The target is a PaaI family thioesterase from Pseudomonadota.

Target sequence: MTENVGQQLTQIGQGRLPGHMGIVFTDAGDGWIEAEMPVRPEIMTAHGYLHAASVIALADTACGFGCMRSLPEGAQSFTTIELKSNYLGTARDGVVQTRAELQHGGRMTQVWDAVVTHQETGKKMALFRCTQMILYPRG

Starting nanobody, numbered sequentially along the chain: QVQLQESGGGLVQAGGSLRLSCAASGNISKFLLIGWYRQAPGKEREFVAGISFGGEVYADSVKGRFTISRDNAKNTVYLQMNSLKPEDTAVYYCAALYMKTFESYWGQGTQVTVSS

In silico complex, binder last:
Amino acid sequence: MTENVGQQLTQIGQGRLPGHMGIVFTDAGDGWIEAEMPVRPEIMTAHGYLHAASVIALADTACGFGCMRSLPEGAQSFTTIELKSNYLGTARDGVVQTRAELQHGGRMTQVWDAVVTHQETGKKMALFRCTQMILYPRG
Amino acid sequence: QVQLQESGGGLVQAGGSLRLSCAASGNISKFLLIGWYRQAPGKEREFVAGISFGGEVYADSVKGRFTISRDNAKNTVYLQMNSLKPEDTAVYYCAALYMKTFESYWGQGTQVTVSS
């Protein structure tokens, strides 16, 4: 992914949740996308570590952009109908990153997996899966 | 390959208006983001305004003065620039991010010069 494309993807989320979370896109390809997010006090739990919901925000955002890239012919958009995360570790600093990968690219649904890791240590933070319903224009 | 062609640039006095057009050779509904960037001499290129699946987005420096719109039938995106200031002087580029490939397409630019 070139620097211009990463900036363009990141711009889409400005003024919305992805921008407020500090999510930036770093790379993408056929059936996958990568993003990262700095750990900041504003997105932590009261206990002082990265909030589980913030981890989901990163993973879900990456999967959604991946879904848009992988839309079947004639599709217009998507909506998430289910997500699940197993939280495996904590972060108090640095950057968390995710790689989202397409598991099922159907006409009516897509399923994406994402693994969230702490960039500096390589420690797994979460395993994430979501299902998107693909939306078509009314005809 | 998608081609983008800007038009509508020119010389205008401060307080005036210009309307830029960006004609695309393909269906503009296929872009994840399409919009405008600008680059003044000696400065970095900066985002001005765009249309994405979440609606219209504007840089803070142009909010309230510039309006982006599109005409899907003509595969054209417009930037209405009102209340122009000398600081708006730049080359304005139309740019688009194609949804299916995340490929970025850029026009050749059109000069906007705002005199005091």

All structures and outcomes here were computed with a structural model, so they are plausible predictions that no measurement has confirmed.

## Candidate 1: position 33

Changing L to K at position 33, in CDR1, made the binder far less likely to bind, by the model. L33 had rested against the target's helical residues Q8 and I12, and with lysine no reliable pose emerged. A charged side chain probably fits poorly against the greasy I12.

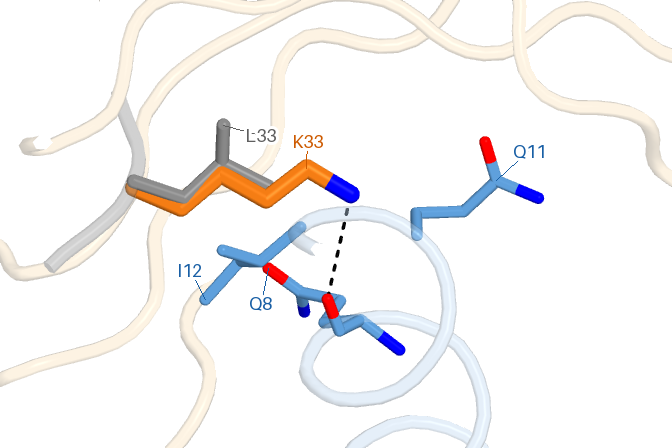
L to K at position 33 near target Q8, Q11 and I12, with the old side chain gray, the new one orange and target residues blue. Throughout, dashed lines are the polar contacts of just the one model drawn; the description keeps to bonds found in a majority of the models.

## Candidate 2: position 52

With S to R at position 52, in CDR2, predicted binding was essentially unchanged. The serine had touched target I12. Arginine kept that contact and hydrogen-bonded to the backbone of target I12 and Q14, but lay against the like-charged R16, while the binder's F53 lost I12. Gains and costs may have cancelled, and the serine stayed.

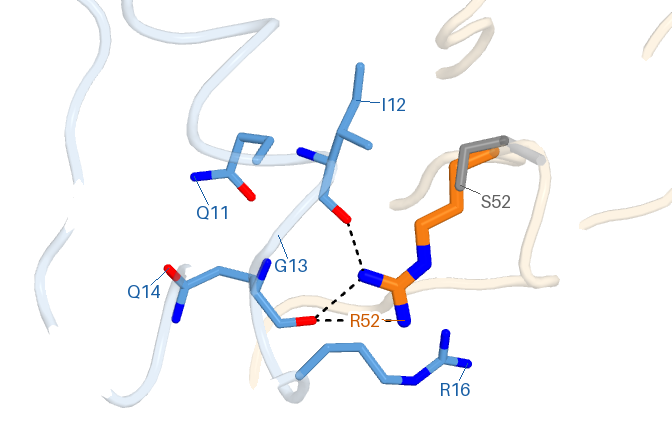
S to R at position 52, with target Q11, I12, G13, Q14 and R16.

## Candidate 3: position 97

The mutation of L to Y at position 97, in CDR3, came out far behind in the prediction. L97 had nestled among target V5, Q8 and L9, whereas the tyrosine version had no dependable pose. The ring was probably too bulky for that spot on the helix.

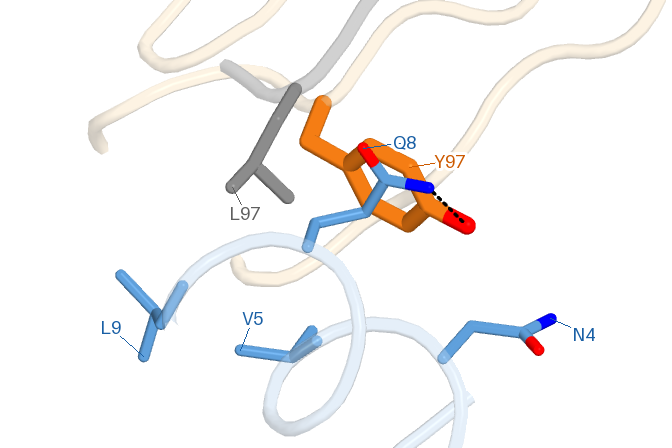
L to Y at position 97, with target N4, V5, Q8 and L9.

## Candidate 4: position 54

After G to K at position 54, in CDR2, predicted binding was sharply reduced. Both residues made the same backbone hydrogen bond to target R16, so the contacts don't explain the drop. The loop may need a backbone shape that glycine adopts more easily.

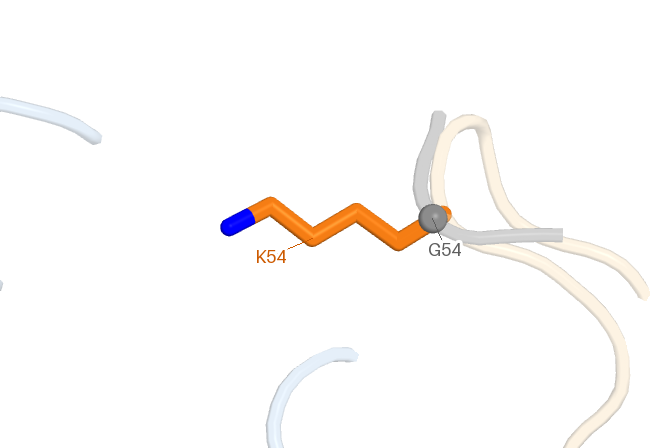
G to K at position 54, with no target residue near enough to be drawn.

## Candidate 5: position 55

The binder with G to R at position 55, also in CDR2, was predicted to bind better. Glycine had made no lasting contact. Arginine hydrogen-bonded to the backbone of target I12 and Q14 and lay along R16, despite their shared charge. Elsewhere, the binder's K100 gained a salt bridge to target E73.

Arginine's hydrogen bond donors suit the exposed carbonyls where a helix gives way to a loop. Position 52 had reached the same backbone, but position 55 did so without costing F53 a contact, which may explain the difference. This became the best design so far.

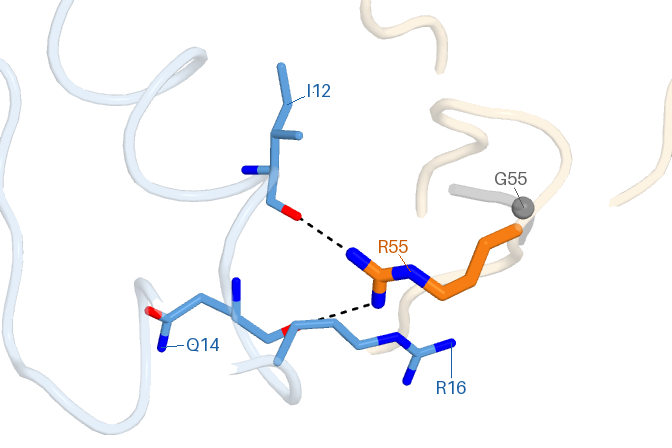
G to R at position 55, with target I12, Q14 and R16.

## Candidate 6: position 99

Predicted binding improved with M to Q at position 99, in CDR3. Methionine had simply leaned on target M68. Glutamine, which is similar in length, preserved that contact and added a hydrogen bond to the M68 backbone, the likely source of the gain. Q99 was carried forward alongside R55.

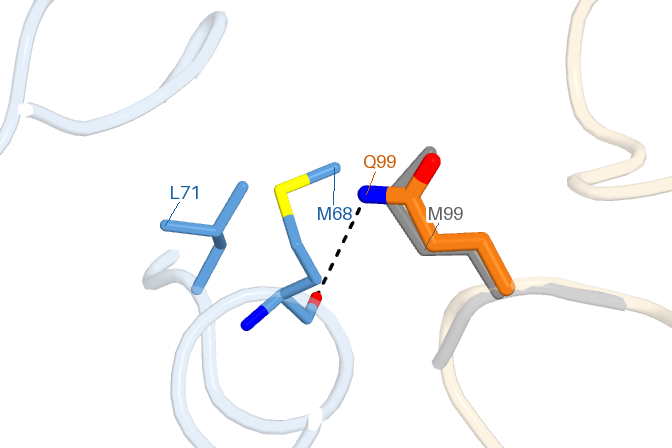
M to Q at position 99, with target M68 and L71.

## Candidate 7: position 95

Swapping A to I at position 95, at the base of CDR3, left the binder much less likely to bind, by the model. Alanine had only grazed target Q8, and isoleucine pressed against it. The binder's R45 and F102 picked up target M1 and V5, but its S104 lost a hydrogen bond to Q8. The extra bulk may have disturbed the fit around that glutamine.

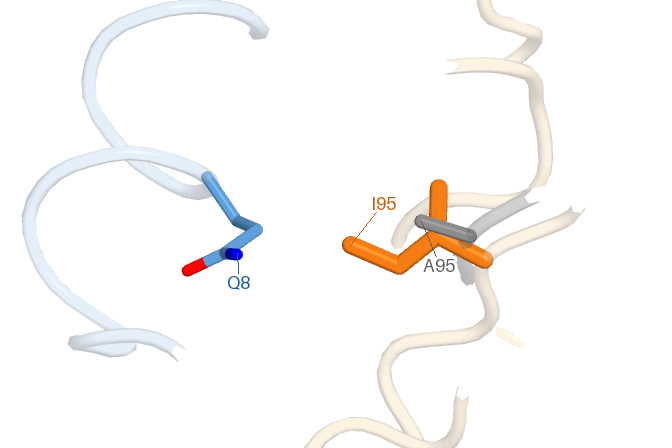
A to I at position 95, with target Q8.

## Candidate 8: position 57

The mutation of V to I at position 57, in CDR2, came out ahead in the prediction. Valine had scarcely reached target Q11, while isoleucine, one carbon larger, settled against target I12. It plausibly extended the hydrophobic cover that the binder already gave that residue. The best design so far now carried R55, I57 and Q99.

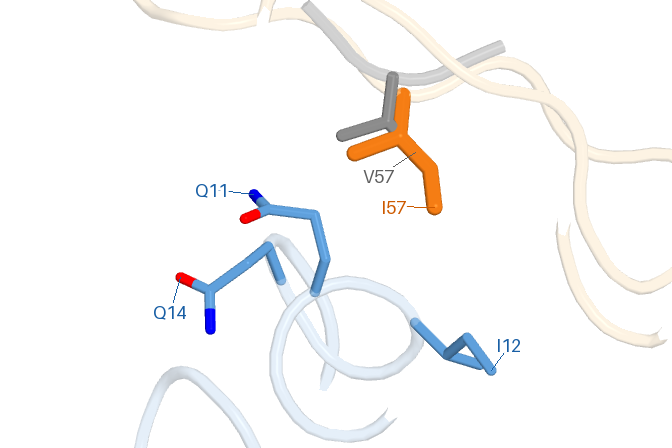
V to I at position 57, with target Q11, I12 and Q14.

## Candidate 9: position 33

L to I at position 33 made no real difference to predicted binding. Isoleucine held leucine's contacts with target Q8 and I12 and added Q11. The binder's Y37 also met target Q7 and Q8, and its A96 made a backbone hydrogen bond to Q8. These additions brought no benefit, suggesting that either aliphatic residue does the job. Leucine was retained.

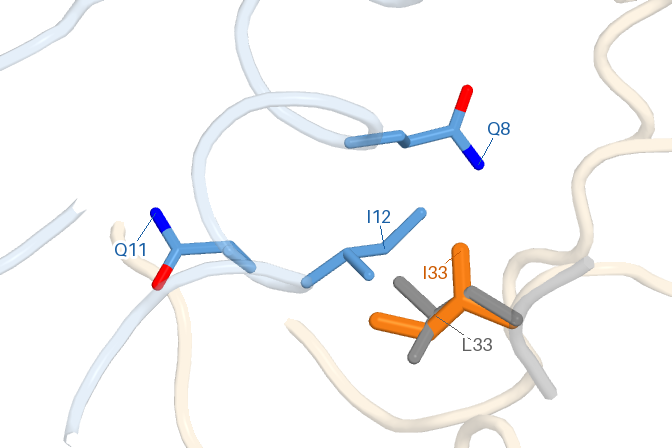
L to I at position 33, with target Q8, Q11 and I12.

## Candidate 10: position 32

With L to T at position 32, in CDR1, the binder was predicted to bind far worse. Leucine had lain against target I12, but the shorter, more polar threonine held no stable contact, and the pose shifted. The binder's L33 and S52 lost I12, and its F53 lost M68. New framework contacts, from Y37 to target Q7 and Q8 and from R45 to target E3, did not compensate. L32 seemed to steady the surrounding hydrophobic cluster.

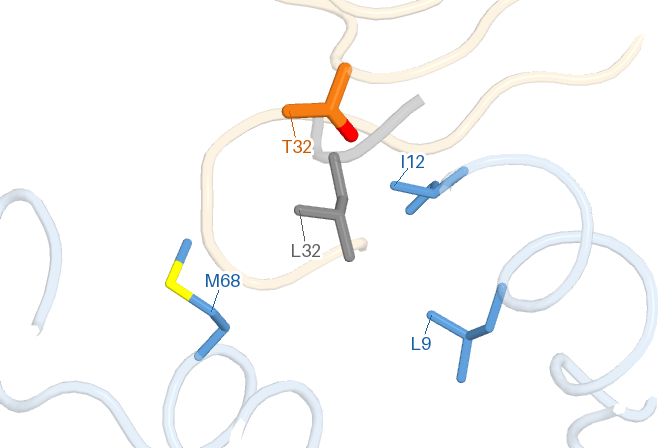
L to T at position 32, with target L9, I12 and M68.

## Candidate 11: position 102

Predicted binding was reduced by F to W at position 102, in CDR3. Phenylalanine had sat among target L9, A28 and R69, where two helices meet a strand. Tryptophan touched all three and reached I33 and F65 too, so lost contacts cannot account for the result. The larger ring may have been a tight fit.

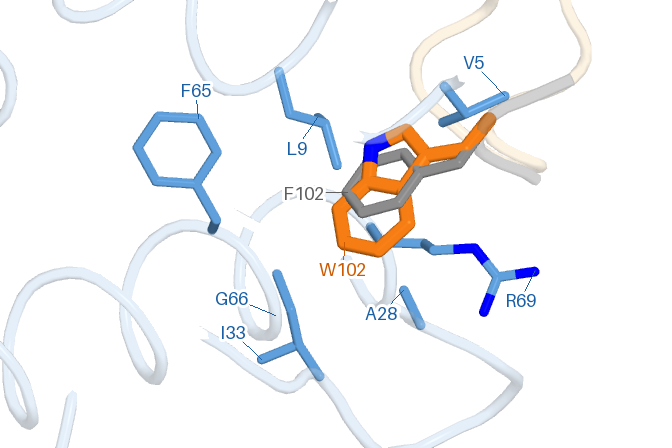
F to W at position 102, with target V5, L9, A28, I33, F65, G66 and R69.

## Candidate 12: position 32

L to D at position 32 fell far behind in the prediction. Aspartate only brushed target I12, which leucine had covered. The binder's S52 and I57 also lost I12 and its F53 lost M68, although its K100 gained target L71. As with threonine, a short polar side chain apparently could not hold the cluster together.

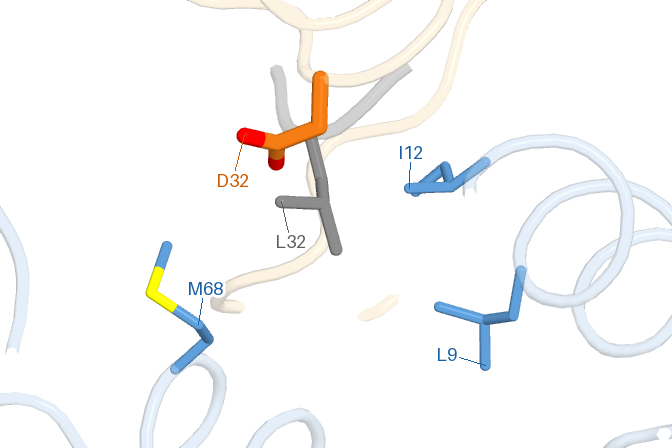
L to D at position 32, with target L9, I12 and M68.

## Candidate 13: position 97

The binder carrying L to I at position 97 was less likely to bind, by the model. Isoleucine kept target Q8 and L9 but missed V5. In the framework, W106 moved from target N4 to E3, and R45 met target M1. The two side chains are the same size, so the position of the branch probably mattered.

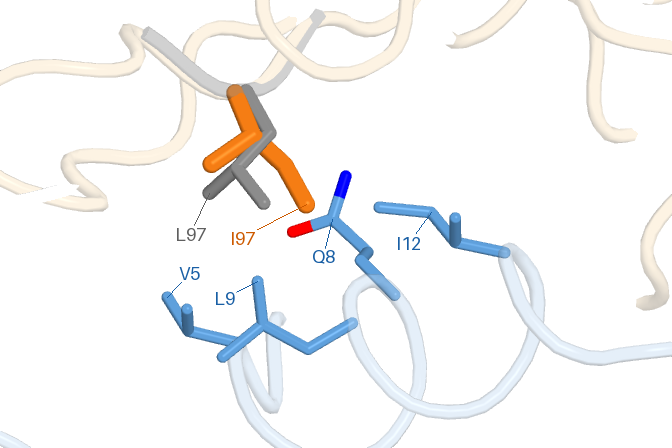
L to I at position 97, with target V5, Q8, L9 and I12.

## Candidate 14: position 102

F to H at position 102 greatly reduced predicted binding. Histidine gave up target L9 and R69, instead hydrogen-bonding to the backbone of A28 and touching W32. The binder's L32 traded target I12 for R69, Q99 lost its side-chain contact with M68, and W106 lost N4. Salt bridges from the binder's K30 and R45 to target E73 and E3 did not make up for this. A smaller, polar ring seemed a poor anchor here.

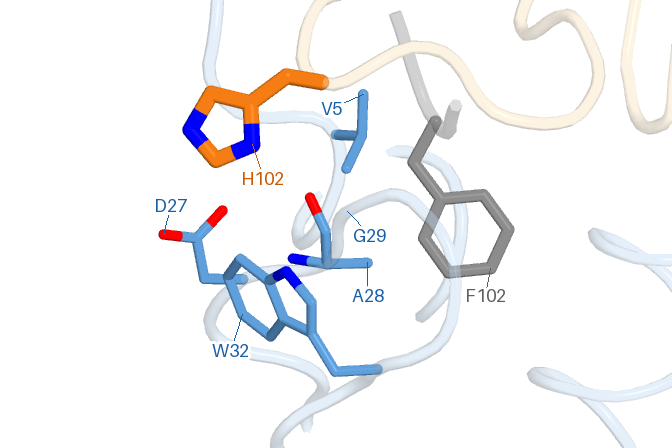
F to H at position 102, with the old binder laid onto the new pose and target V5, D27, A28, G29 and W32 drawn.

## Candidate 15: position 96

For A to W at position 96, in CDR3, the prediction stayed about level. Alanine had made marginal contact with target Q8, and tryptophan formed no persistent contact. The side chain probably points away from the target, which would explain why so much bulk was tolerated. Alanine was kept.

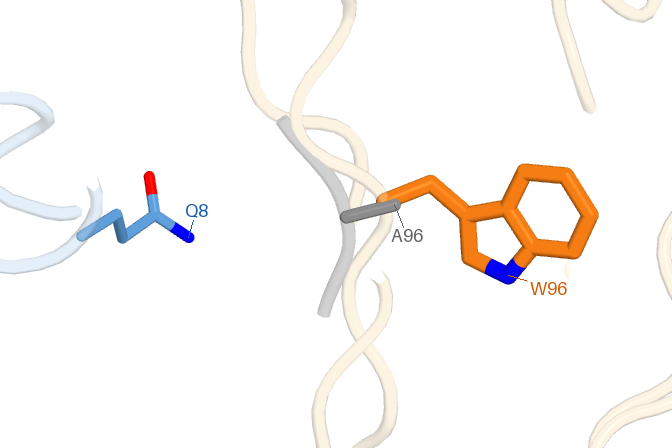
A to W at position 96, with target Q8.

## Candidate 16: position 102

The binder with F to V at position 102 was predicted to bind much worse. Valine touched only target G29, in place of L9, A28 and R69. The binder's L32 slid from target I12 to M68, and Q99 no longer rested on M68. Given the tryptophan and histidine results, this site appeared to need both the size and the nonpolar character of phenylalanine.

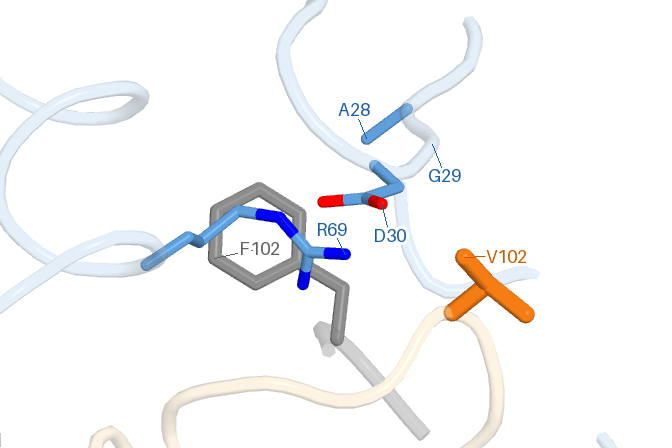
F to V at position 102, with the old binder laid onto the new pose and target A28, G29, D30 and R69 drawn.

## Candidate 17: position 33

L to K at position 33, this time on the design with R55, I57 and Q99, came out far behind in the prediction. Lysine still touched target I12 and hydrogen-bonded to Q11, but dropped leucine's contact with Q8. The binder's Y37 gained hydrogen bonds to target E3 and Q11, while L97 lost V5 and W106 lost N4. Polar links apparently could not replace a close hydrophobic fit along the helix.

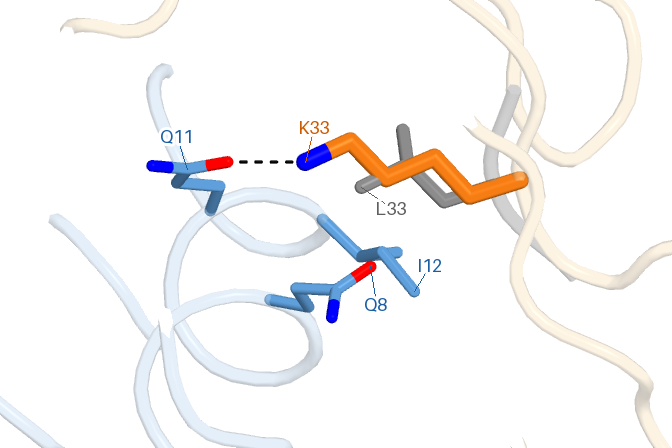
L to K at position 33, with target Q8, Q11 and I12.

## Candidate 18: position 97

With L to A at position 97, predicted binding dropped steeply. Alanine reached target Q8 but neither V5 nor L9. The binder's L32, Q99 and F102 came away from target I12, M68 and L9, respectively, and new contacts with target E3, Q11 and G29 did not offset that. Since tyrosine and isoleucine also did worse, leucine's particular shape seemed to matter.

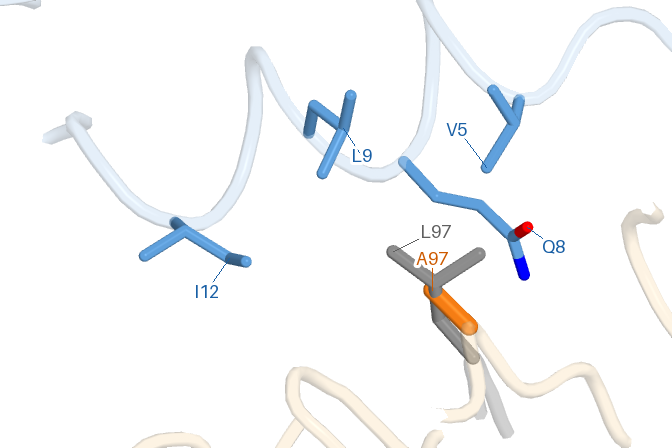
L to A at position 97, with target V5, Q8, L9 and I12.

## What the predictions favor

The best design overall was candidate 8, combining G to R at position 55, V to I at position 57 and M to Q at position 99. It was predicted to bind far better than the starting nanobody, with a confidently modelled interface.

Final sequence: QVQLQESGGGLVQAGGSLRLSCAASGNISKFLLIGWYRQAPGKEREFVAGISFGREIYADSVKGRFTISRDNAKNTVYLQMNSLKPEDTAVYYCAALYQKTFESYWGQGTQVTVSS

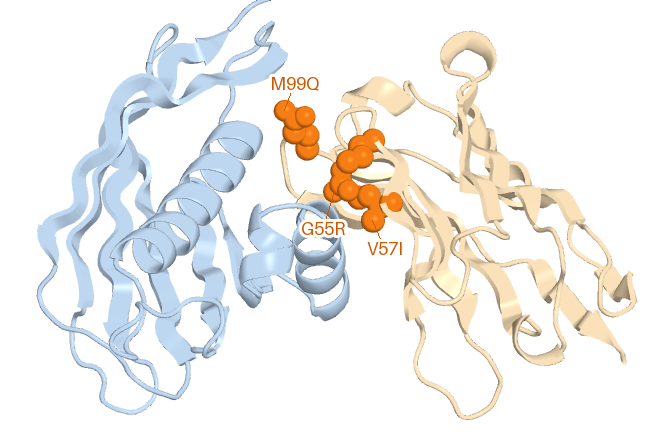
The whole final complex, with the target pale blue, the binder pale orange and the side chains that differ from the start as orange spheres.

The predictions favored a closely fitted hydrophobic grip on the target's N-terminal helix. On the binder, that meant leucine at 32, leucine or isoleucine at 33 and isoleucine at 57, joining S52 and F53 around target I12. It also meant leucine at 97 against target V5, Q8 and L9, and phenylalanine at 102 among target L9, A28 and R69.

Around that core, the model rewarded side chains that hydrogen-bond to the target's backbone: arginine at 55 for I12 and Q14, and glutamine at 99 for M68. The binder's K100, T101 and S104 added polar links to target E73, R69 and Q8, though none was tested by mutation.

The changes to avoid, according to the predictions, were short polar residues at 32, lysine at 33 or 54, extra bulk at 95, and the larger, smaller or differently shaped substitutes tried at 97 and 102. Added contacts were no guarantee of better predicted binding, especially when they came at the expense of the fit around target V5, L9, I12 and M68.